# Fitting a nanobody to an IrrE-like domain

How does a binder cover a surface where oily side chains sit among acids, bases and histidines? It has to shield the hydrophobic patches from water without stranding the charges beside them. That is the problem posed by this site on an IrrE N-terminal-like domain-containing protein from Eubacteriales, where loops, strands and helices meet.

The target sequence is: MDNYPDEYWYGLLLSKDSAARPLTSMQKSIIIKQSMQEAALQKEHIRKCFGDQPPESCLGRMGFDLKDDGREPMAAFLYMGLMEPDSKTVWINMTLISMVEHYMEVHMPEDISRRQKLREIVCWHELYHVIEECTPDIYTRNVRVPGRFLGMIPCCRKVEAASEIGAIHFSKLMSDVAFSPYIYTRYLMAAANQDLEVRYGH

The starting binder, a 118-residue nanobody, is: EVQLVESGGGLVQPGGSLRLSCAASGFTFSSYPMSWVRQAPGKGLEWIGRIDTDGFTDYNPSLQSLVTISRDNSKNTLYLQMNSLRAEDTATYYCARDTRSFGAMAYWGQGTTVTVSS

Co-folded model of the target and the binder:
Amino acid sequence: MDNYPDEYWYGLLLSKDSAARPLTSMQKSIIIKQSMQEAALQKEHIRKCFGDQPPESCLGRMGFDLKDDGREPMAAFLYMGLMEPDSKTVWINMTLISMVEHYMEVHMPEDISRRQKLREIVCWHELYHVIEECTPDIYTRNVRVPGRFLGMIPCCRKVEAASEIGAIHFSKLMSDVAFSPYIYTRYLMAAANQDLEVRYGH
Amino acid sequence: EVQLVESGGGLVQPGGSLRLSCAASGFTFSSYPMSWVRQAPGKGLEWIGRIDTDGFTDYNPSLQSLVTISRDNSKNTLYLQMNSLRAEDTATYYCARDTRSFGAMAYWGQGTTVTVSS
């Protein structure tokens, strides 16, 4: 059942991040809370700058092209959206999006709203990464914790999962849905019938 | 244009070692985490491990003792060292650029084939 609170999913993301794995529950909770707060701040900023515009319009105003990737699942690793900063392009994959929409139509036909929101949520998710690219001091790109290089040398490690927490939460807030957009990742894996083990810091 | 080209595959005897390379171009290599994945004949993709921009590595627990991932940002090159190879390690090995978007990895190479046989 995919009816968990947002913090459950964000905790799962941190558990897969090797920099975050040794952190205490309190430290993880602080990262989650601050990433959610950053997403909320960026929602307010976007509304102030652009008003109630759809994500495609906001991307265009920020100088990014939106293009359909079109690649099949086994021709590329699965993704529904990708922000490419060097080319100022957000790629979406309507083949993969349609596959997930079909999966939801078959397995949860009564939840039409969740199915219809997917494309919008993918676009908002990638727009958050555009915001991060344009905002060097943003919290979600700058979470650092103590670590040890080669097991011995003290250093600071970047918690990369914070960026994804921010993007997922931003997409939730901008699309005004009650569920966590993280669940679409699970639907994608199920629809593609793939056993893809992406394990960041077990 | 993002390009990843794997090399170093070939025939190796059981118990042998092999180092694979992945030449990257068309993007700022040092700014992206990188991963190795493999696909045995007739099987699905299996993730091997990942190296961050800071040089930290994470491995598939079942392979952790057999593999080492490293990178040389000055040469735009990713490496996979494999030791104590077994017949079940026969596969096509791919390097991939990690991404922070929905899904896992958006770009990967054409692969290099490793055959472990007596």

Every structure and binding effect here is computed, not measured. Numbering runs sequentially along each chain and follows no antibody scheme. Each variant is built from, and compared with, the best design so far, called the template.

## D52S and D54E

Is a variant with D52S and D54E in CDR2 likely to gain or lose affinity? It is predicted to gain.

Binder D52 forms a salt bridge with target R157 but also sits near the negative charge of target E160. Serine gives up both the bridge and the repulsion. Meanwhile, where binder D54 only grazes the target, the longer glutamate reaches a salt bridge with target R144. Either change could explain the gain, and both enter the template.

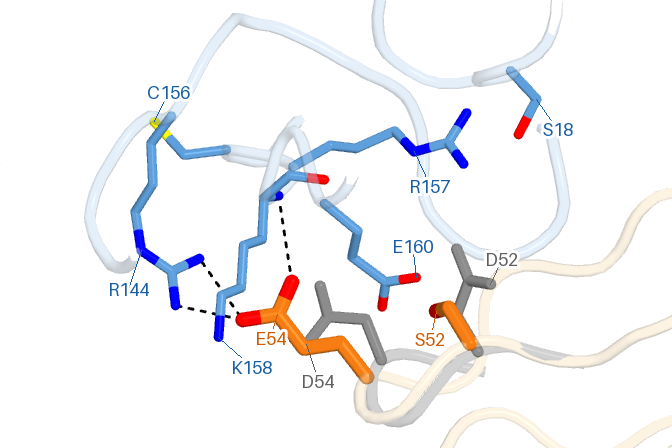
D52S and D54E, with old side chains in gray, new ones in orange and target residues, including R144, R157 and E160, in blue. Dashes in these pictures mark polar contacts in a single prediction; the description keeps to bonds found in a majority of the models.

## D98E

Does D98E in CDR3 favour binding or disfavour it? The prediction strongly favours it.

Binder D98 has no stable target contact, and glutamate brings its charge near target E160, which would ordinarily be unwelcome. Elsewhere, binder Y107 gains packing and a hydrogen bond with target E84. The loop may settle better, but the contacts at position 98 do not explain so large a gain. D98E joins the template.

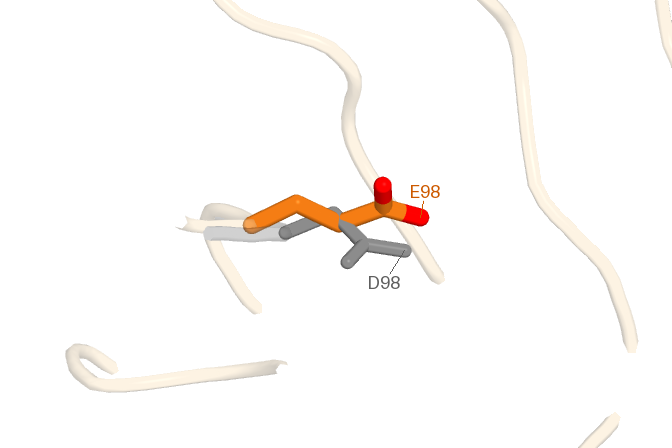
D98E, with no target residue close enough to be drawn.

## F56L

Does F56L in CDR2 help or hurt? It is predicted to hurt binding badly.

Binder F56 lies against target F149, C155 and R157, all in strands. Leucine keeps R157 and picks up target S18, but loses the other two. The nanobody shifts, and its A96 leaves target F77. Hydrophobicity alone seems a poor substitute for a broad, flat ring, and the template keeps F56.

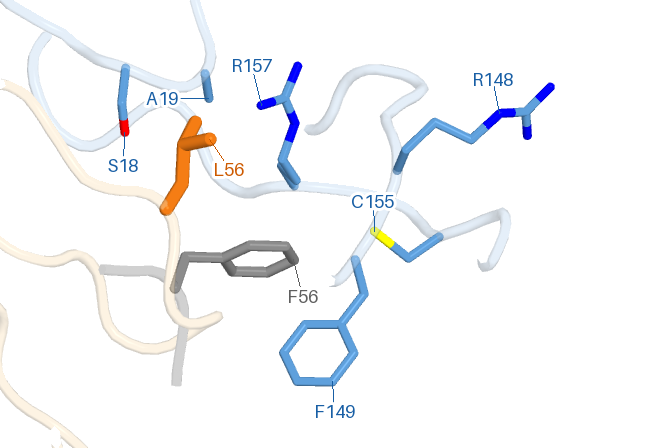
F56L beside target S18, F149, C155 and R157.

## F56D

Should F56D raise or lower affinity? The predicted affinity falls sharply.

Target R157 might look like a partner for aspartate, but the substitution removes the ring that covers it along with target F149 and C155. No reliable binding arrangement emerges, so lost packing is only a plausible cause.

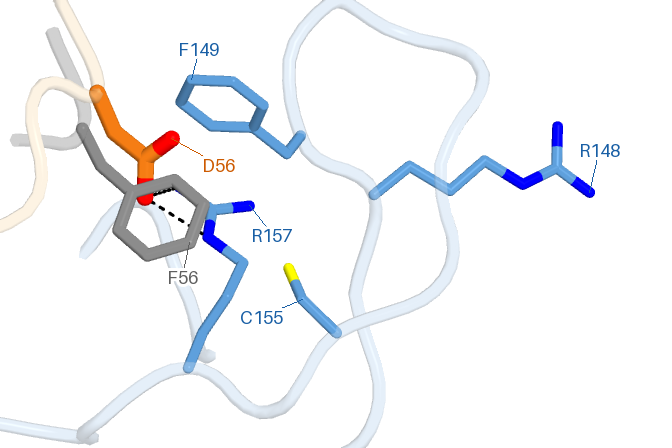
F56D with target R148, F149, C155 and R157.

## S101H

Is S101H in CDR3 favourable for binding? It is computed to be unfavourable.

Binder S101 only brushes target H125, E126, H129 and E164. Histidine rests against H125 and hydrogen-bonds to E126 and the backbone of target G81. These added contacts do not explain the loss, though stripping water from polar groups may cost more than the new bonds repay. Serine stays.

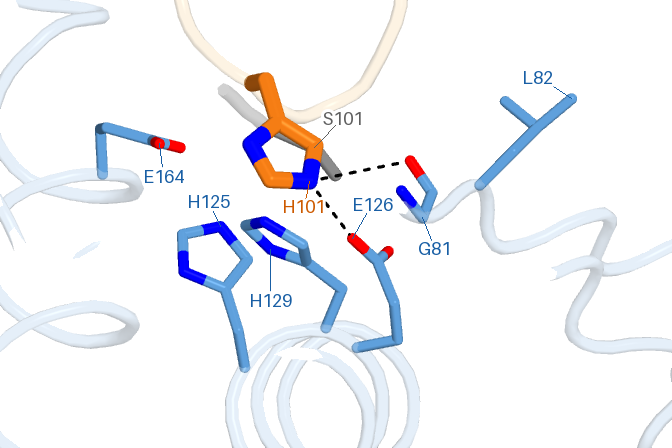
S101H among target G81, H125, E126 and H129.

## F56E and A106Y

Do F56E and A106Y together help or hurt? They are expected to hurt binding severely.

In the template, F56 covers the target's strand patch, while A106 in CDR3 nestles against target Y79 and L82 and hydrogen-bonds through its backbone to target R71. The variant cannot be placed on the target with confidence. Charge at one position or bulk at the other could be responsible, and neither substitution is kept.

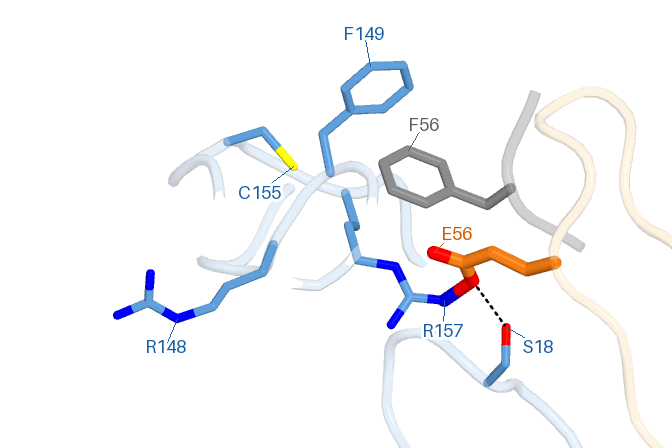
F56E near target S18, F149, C155 and R157.

## A96Y and S101N

Is affinity likely to rise or fall with A96Y and S101N in CDR3? It is predicted to fall.

Binder A96 touches target F77, whereas tyrosine finds no lasting partner. The binder's framework also loses packing, L45 with target A76 and W108 with target F77. Asparagine hydrogen-bonds to target H125, E126, H129 and the G81 backbone, apparently without making up the difference. The effects cannot be separated, and the template stands.

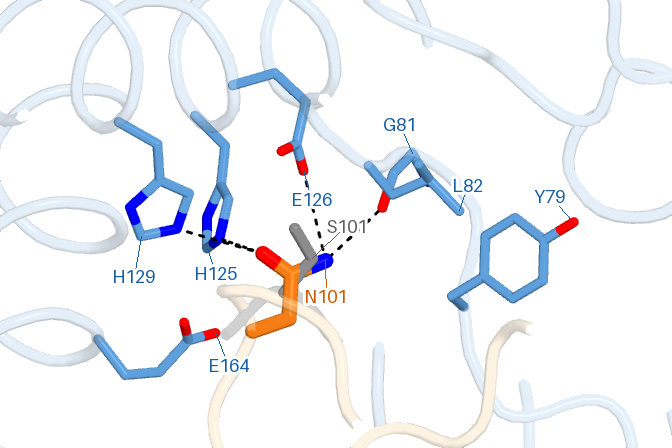
S101N with target G81, H125, E126 and H129.

## G103F and A106M

Does pairing G103F with A106M in CDR3 favour binding? The model strongly disfavours it.

Where glycine has no steady contact, binder F103 meets target M80, I121, V122, H125 and Y184. Methionine, however, loses the alanine's hold on target R71, Y79 and L82 and merely skims target L78. The nanobody repositions, losing some packing on target A76 and F77. The new hydrophobic contacts seem to come at the expense of established ones, and the pair is dropped.

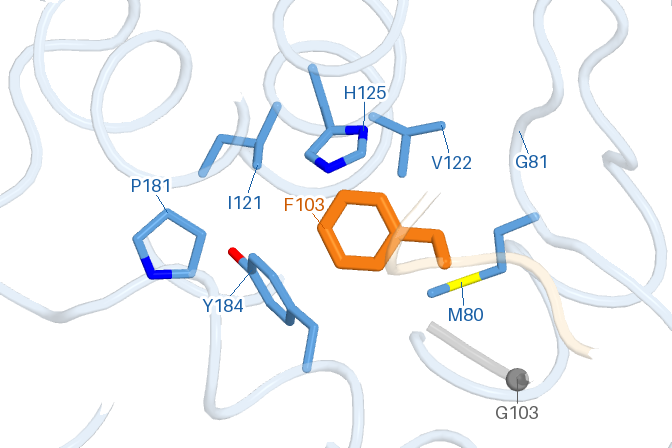
G103F near target M80, I121, V122, H125 and Y184, with the old binder laid onto the new pose.

## Y32W and F56K

Do Y32W and F56K help binding or hurt it? They hurt it greatly in the prediction.

In CDR1, tryptophan turns the tyrosine's glancing contact with target P85 into real packing. Lysine at binder position 56 loses target F149 and C155, retaining only R157, another positive residue. Binder A96 and W108 also leave target F77. The earlier F56 variants make lysine the likelier cause, but Y32W is not tested alone. Neither is kept.

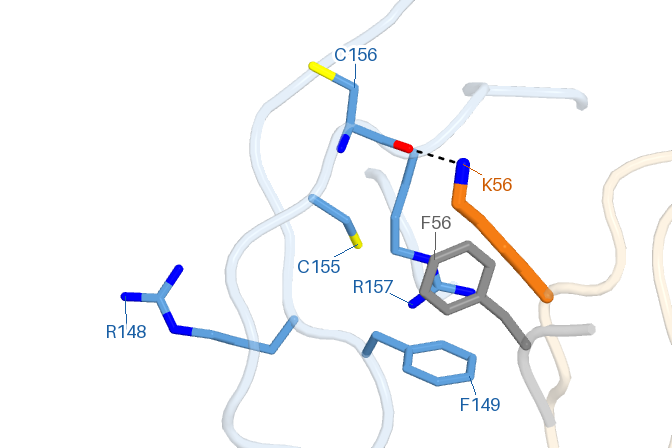
F56K beside target F149, C155 and R157.

## Y107V

Is the Y107V variant likely to gain or lose affinity? A loss is predicted.

Binder Y107 in CDR3 spans target R71, L82 and E84 and hydrogen-bonds to E84. Valine, short and without a hydroxyl, touches target A76 instead. The binder moves, and its V37, A96 and M105 all come off target F77. Tyrosine may therefore help orient the whole nanobody, and it stays.

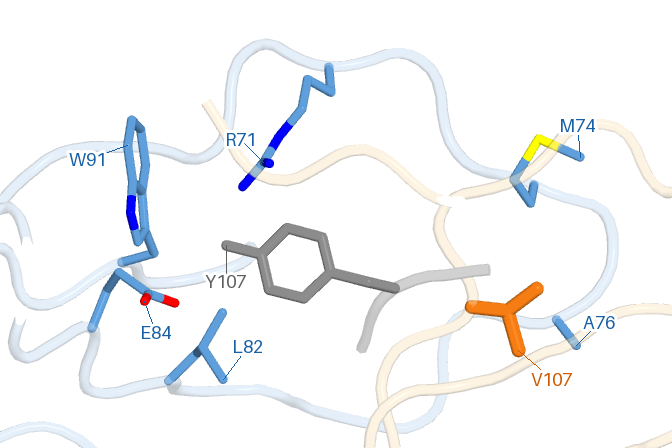
Y107V with target R71, A76, L82 and E84.

## E98D and R100Y

Do E98D and R100Y in CDR3 favour or disfavour binding? They are predicted to disfavour it heavily.

Binder R100 leans on target H129, near the like charge of target R141, while tyrosine lies against target E160 and H202 instead. E98D reverses the earlier substitution, and binder Y107 loses its packing with target E84. That reversal could account for the loss by itself, leaving the effect of R100Y uncertain. The template is unchanged.

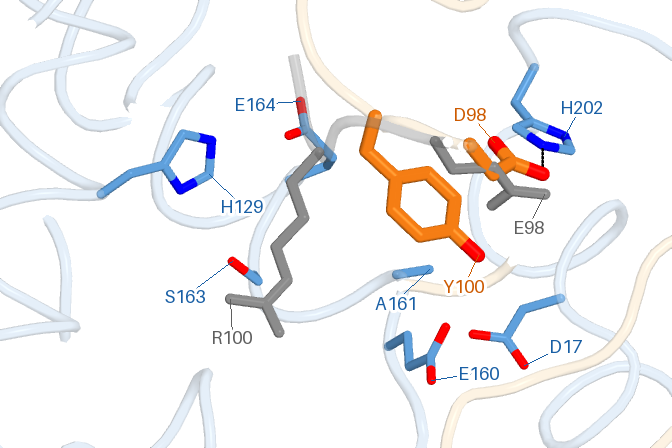
E98D and R100Y near target H129, E160 and H202.

## F56I

Does F56I help or hurt? Modelled binding suffers greatly.

Isoleucine holds target F149 but loses C155 and R157. As the nanobody shifts, its R50 loses a salt bridge to target E160, and its V37 and A96 leave target F77. New backbone hydrogen bonds from binder F102 to target M80 and G81 do not rescue it. Again, a branched side chain seems unable to replace the ring, which stays.

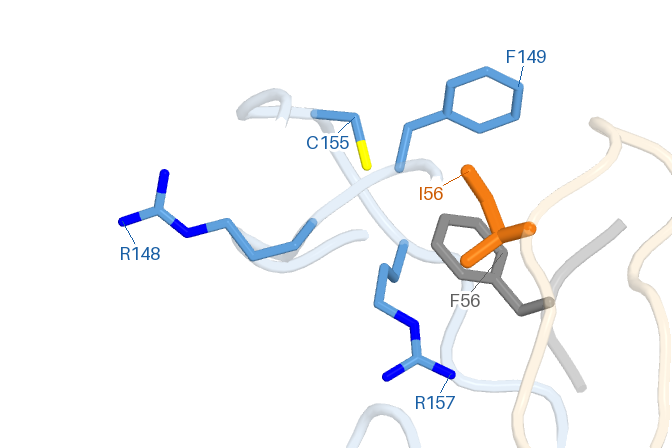
F56I with target R148, F149, C155 and R157.

## E54W

Should affinity rise or fall with E54W in CDR2? It is expected to fall steeply.

The salt bridge to target R144 disappears, and tryptophan finds no stable contact in return. Binder Y107 also loses its hydrogen bond to target E84. This position appears to reward a well-placed charge over hydrophobic bulk, and glutamate is retained.

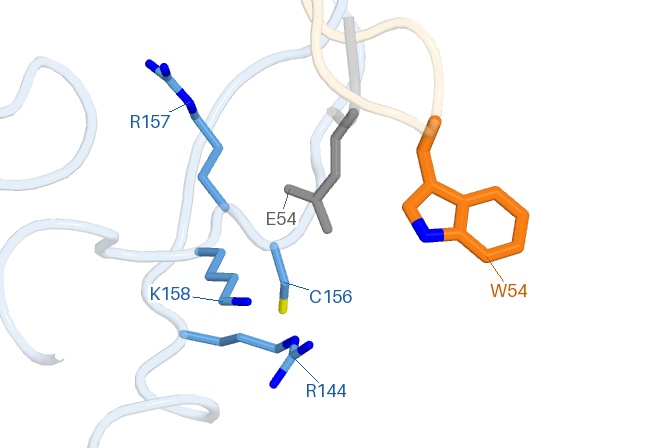
E54W near target R144, C156, R157 and K158.

## F102N

Is F102N in CDR3 favourable or unfavourable for binding? It is unfavourable, according to the model.

In the template, F102 only grazes target E164, and asparagine makes closer contact there, so the local change explains little. The cost may lie elsewhere: binder A96 leaves target F77, binder R100 leaves target H129, and binder Y107 loses its hydrogen bond to target E84. Phenylalanine, which may support the loop's shape, stays.

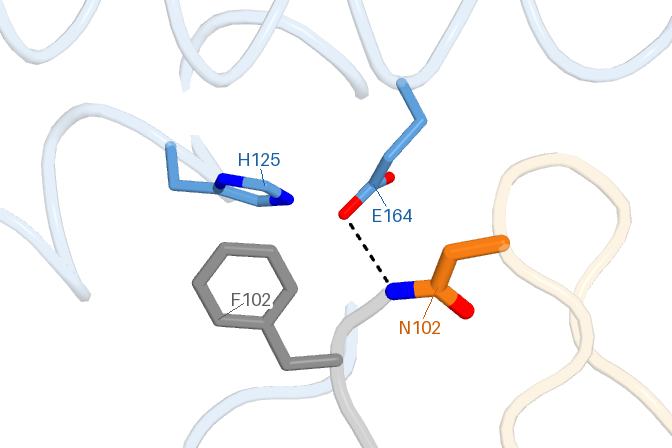
F102N beside target H125 and E164, with the old binder laid onto the new pose.

## Y32F and S101Y

Do Y32F and S101Y help or hurt? Together they are predicted to hurt binding.

Both replace faint contacts with firmer ones. Binder F32 settles against target P85, while binder Y101 meets target H125 and H129 and hydrogen-bonds to target M83, E126 and E164. Yet binder A96, R100 and Y107 lose their packing with target F77, H129 and E84, respectively. Extra bulk at 101 may disturb CDR3, though this pair cannot establish that. Neither is adopted.

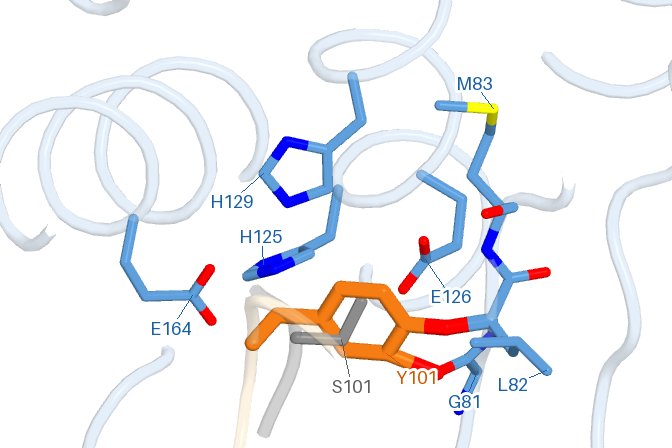
S101Y among target M83, H125, E126, H129 and E164.

## What this target wants

The best design carries D52S, D54E and D98E. It is predicted to bind far better than the starting nanobody, with a confidently modelled interface.

Its sequence is: EVQLVESGGGLVQPGGSLRLSCAASGFTFSSYPMSWVRQAPGKGLEWIGRISTEGFTDYNPSLQSLVTISRDNSKNTLYLQMNSLRAEDTATYYCARETRSFGAMAYWGQGTTVTVSS

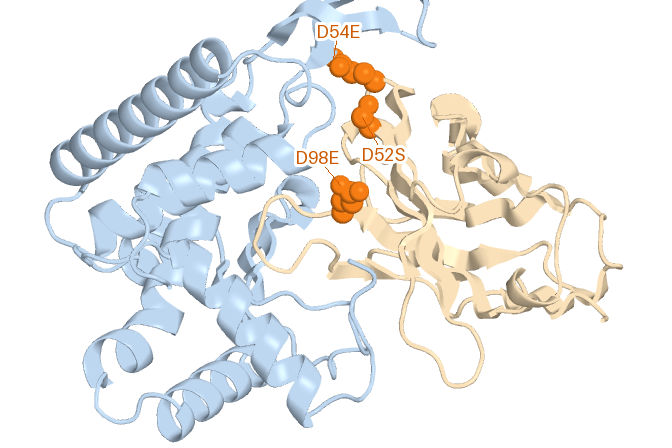
The whole final complex, with the target in pale blue, the binder in pale orange and side chains that differ from the start as orange spheres.

In CDR2, the predictions favour phenylalanine at 56 over target F149, C155 and R157, and glutamate at 54 reaching target R144. Serine at 52 accompanies them, although its own contribution is untested, and binder R50 pairs with target E160.

In CDR3, they favour glutamate over aspartate at 98, phenylalanine at 102, a small serine at 101, and tyrosine at 107 against target R71, L82 and E84. Alanine remains at binder positions 96 and 106, where larger residues are tried only in pairs. Binder V37, L45, A96, M105 and W108 surround target F77, a hydrophobic cluster that frays in many of the poorer variants.

The predictions argue against aliphatic or charged replacements for binder F56, against trading the salt bridge at 54 for bulk, and against enlarging residue 101 just to add hydrogen bonds. On this surface, a new contact seems worth little if it unsettles the packing already in place.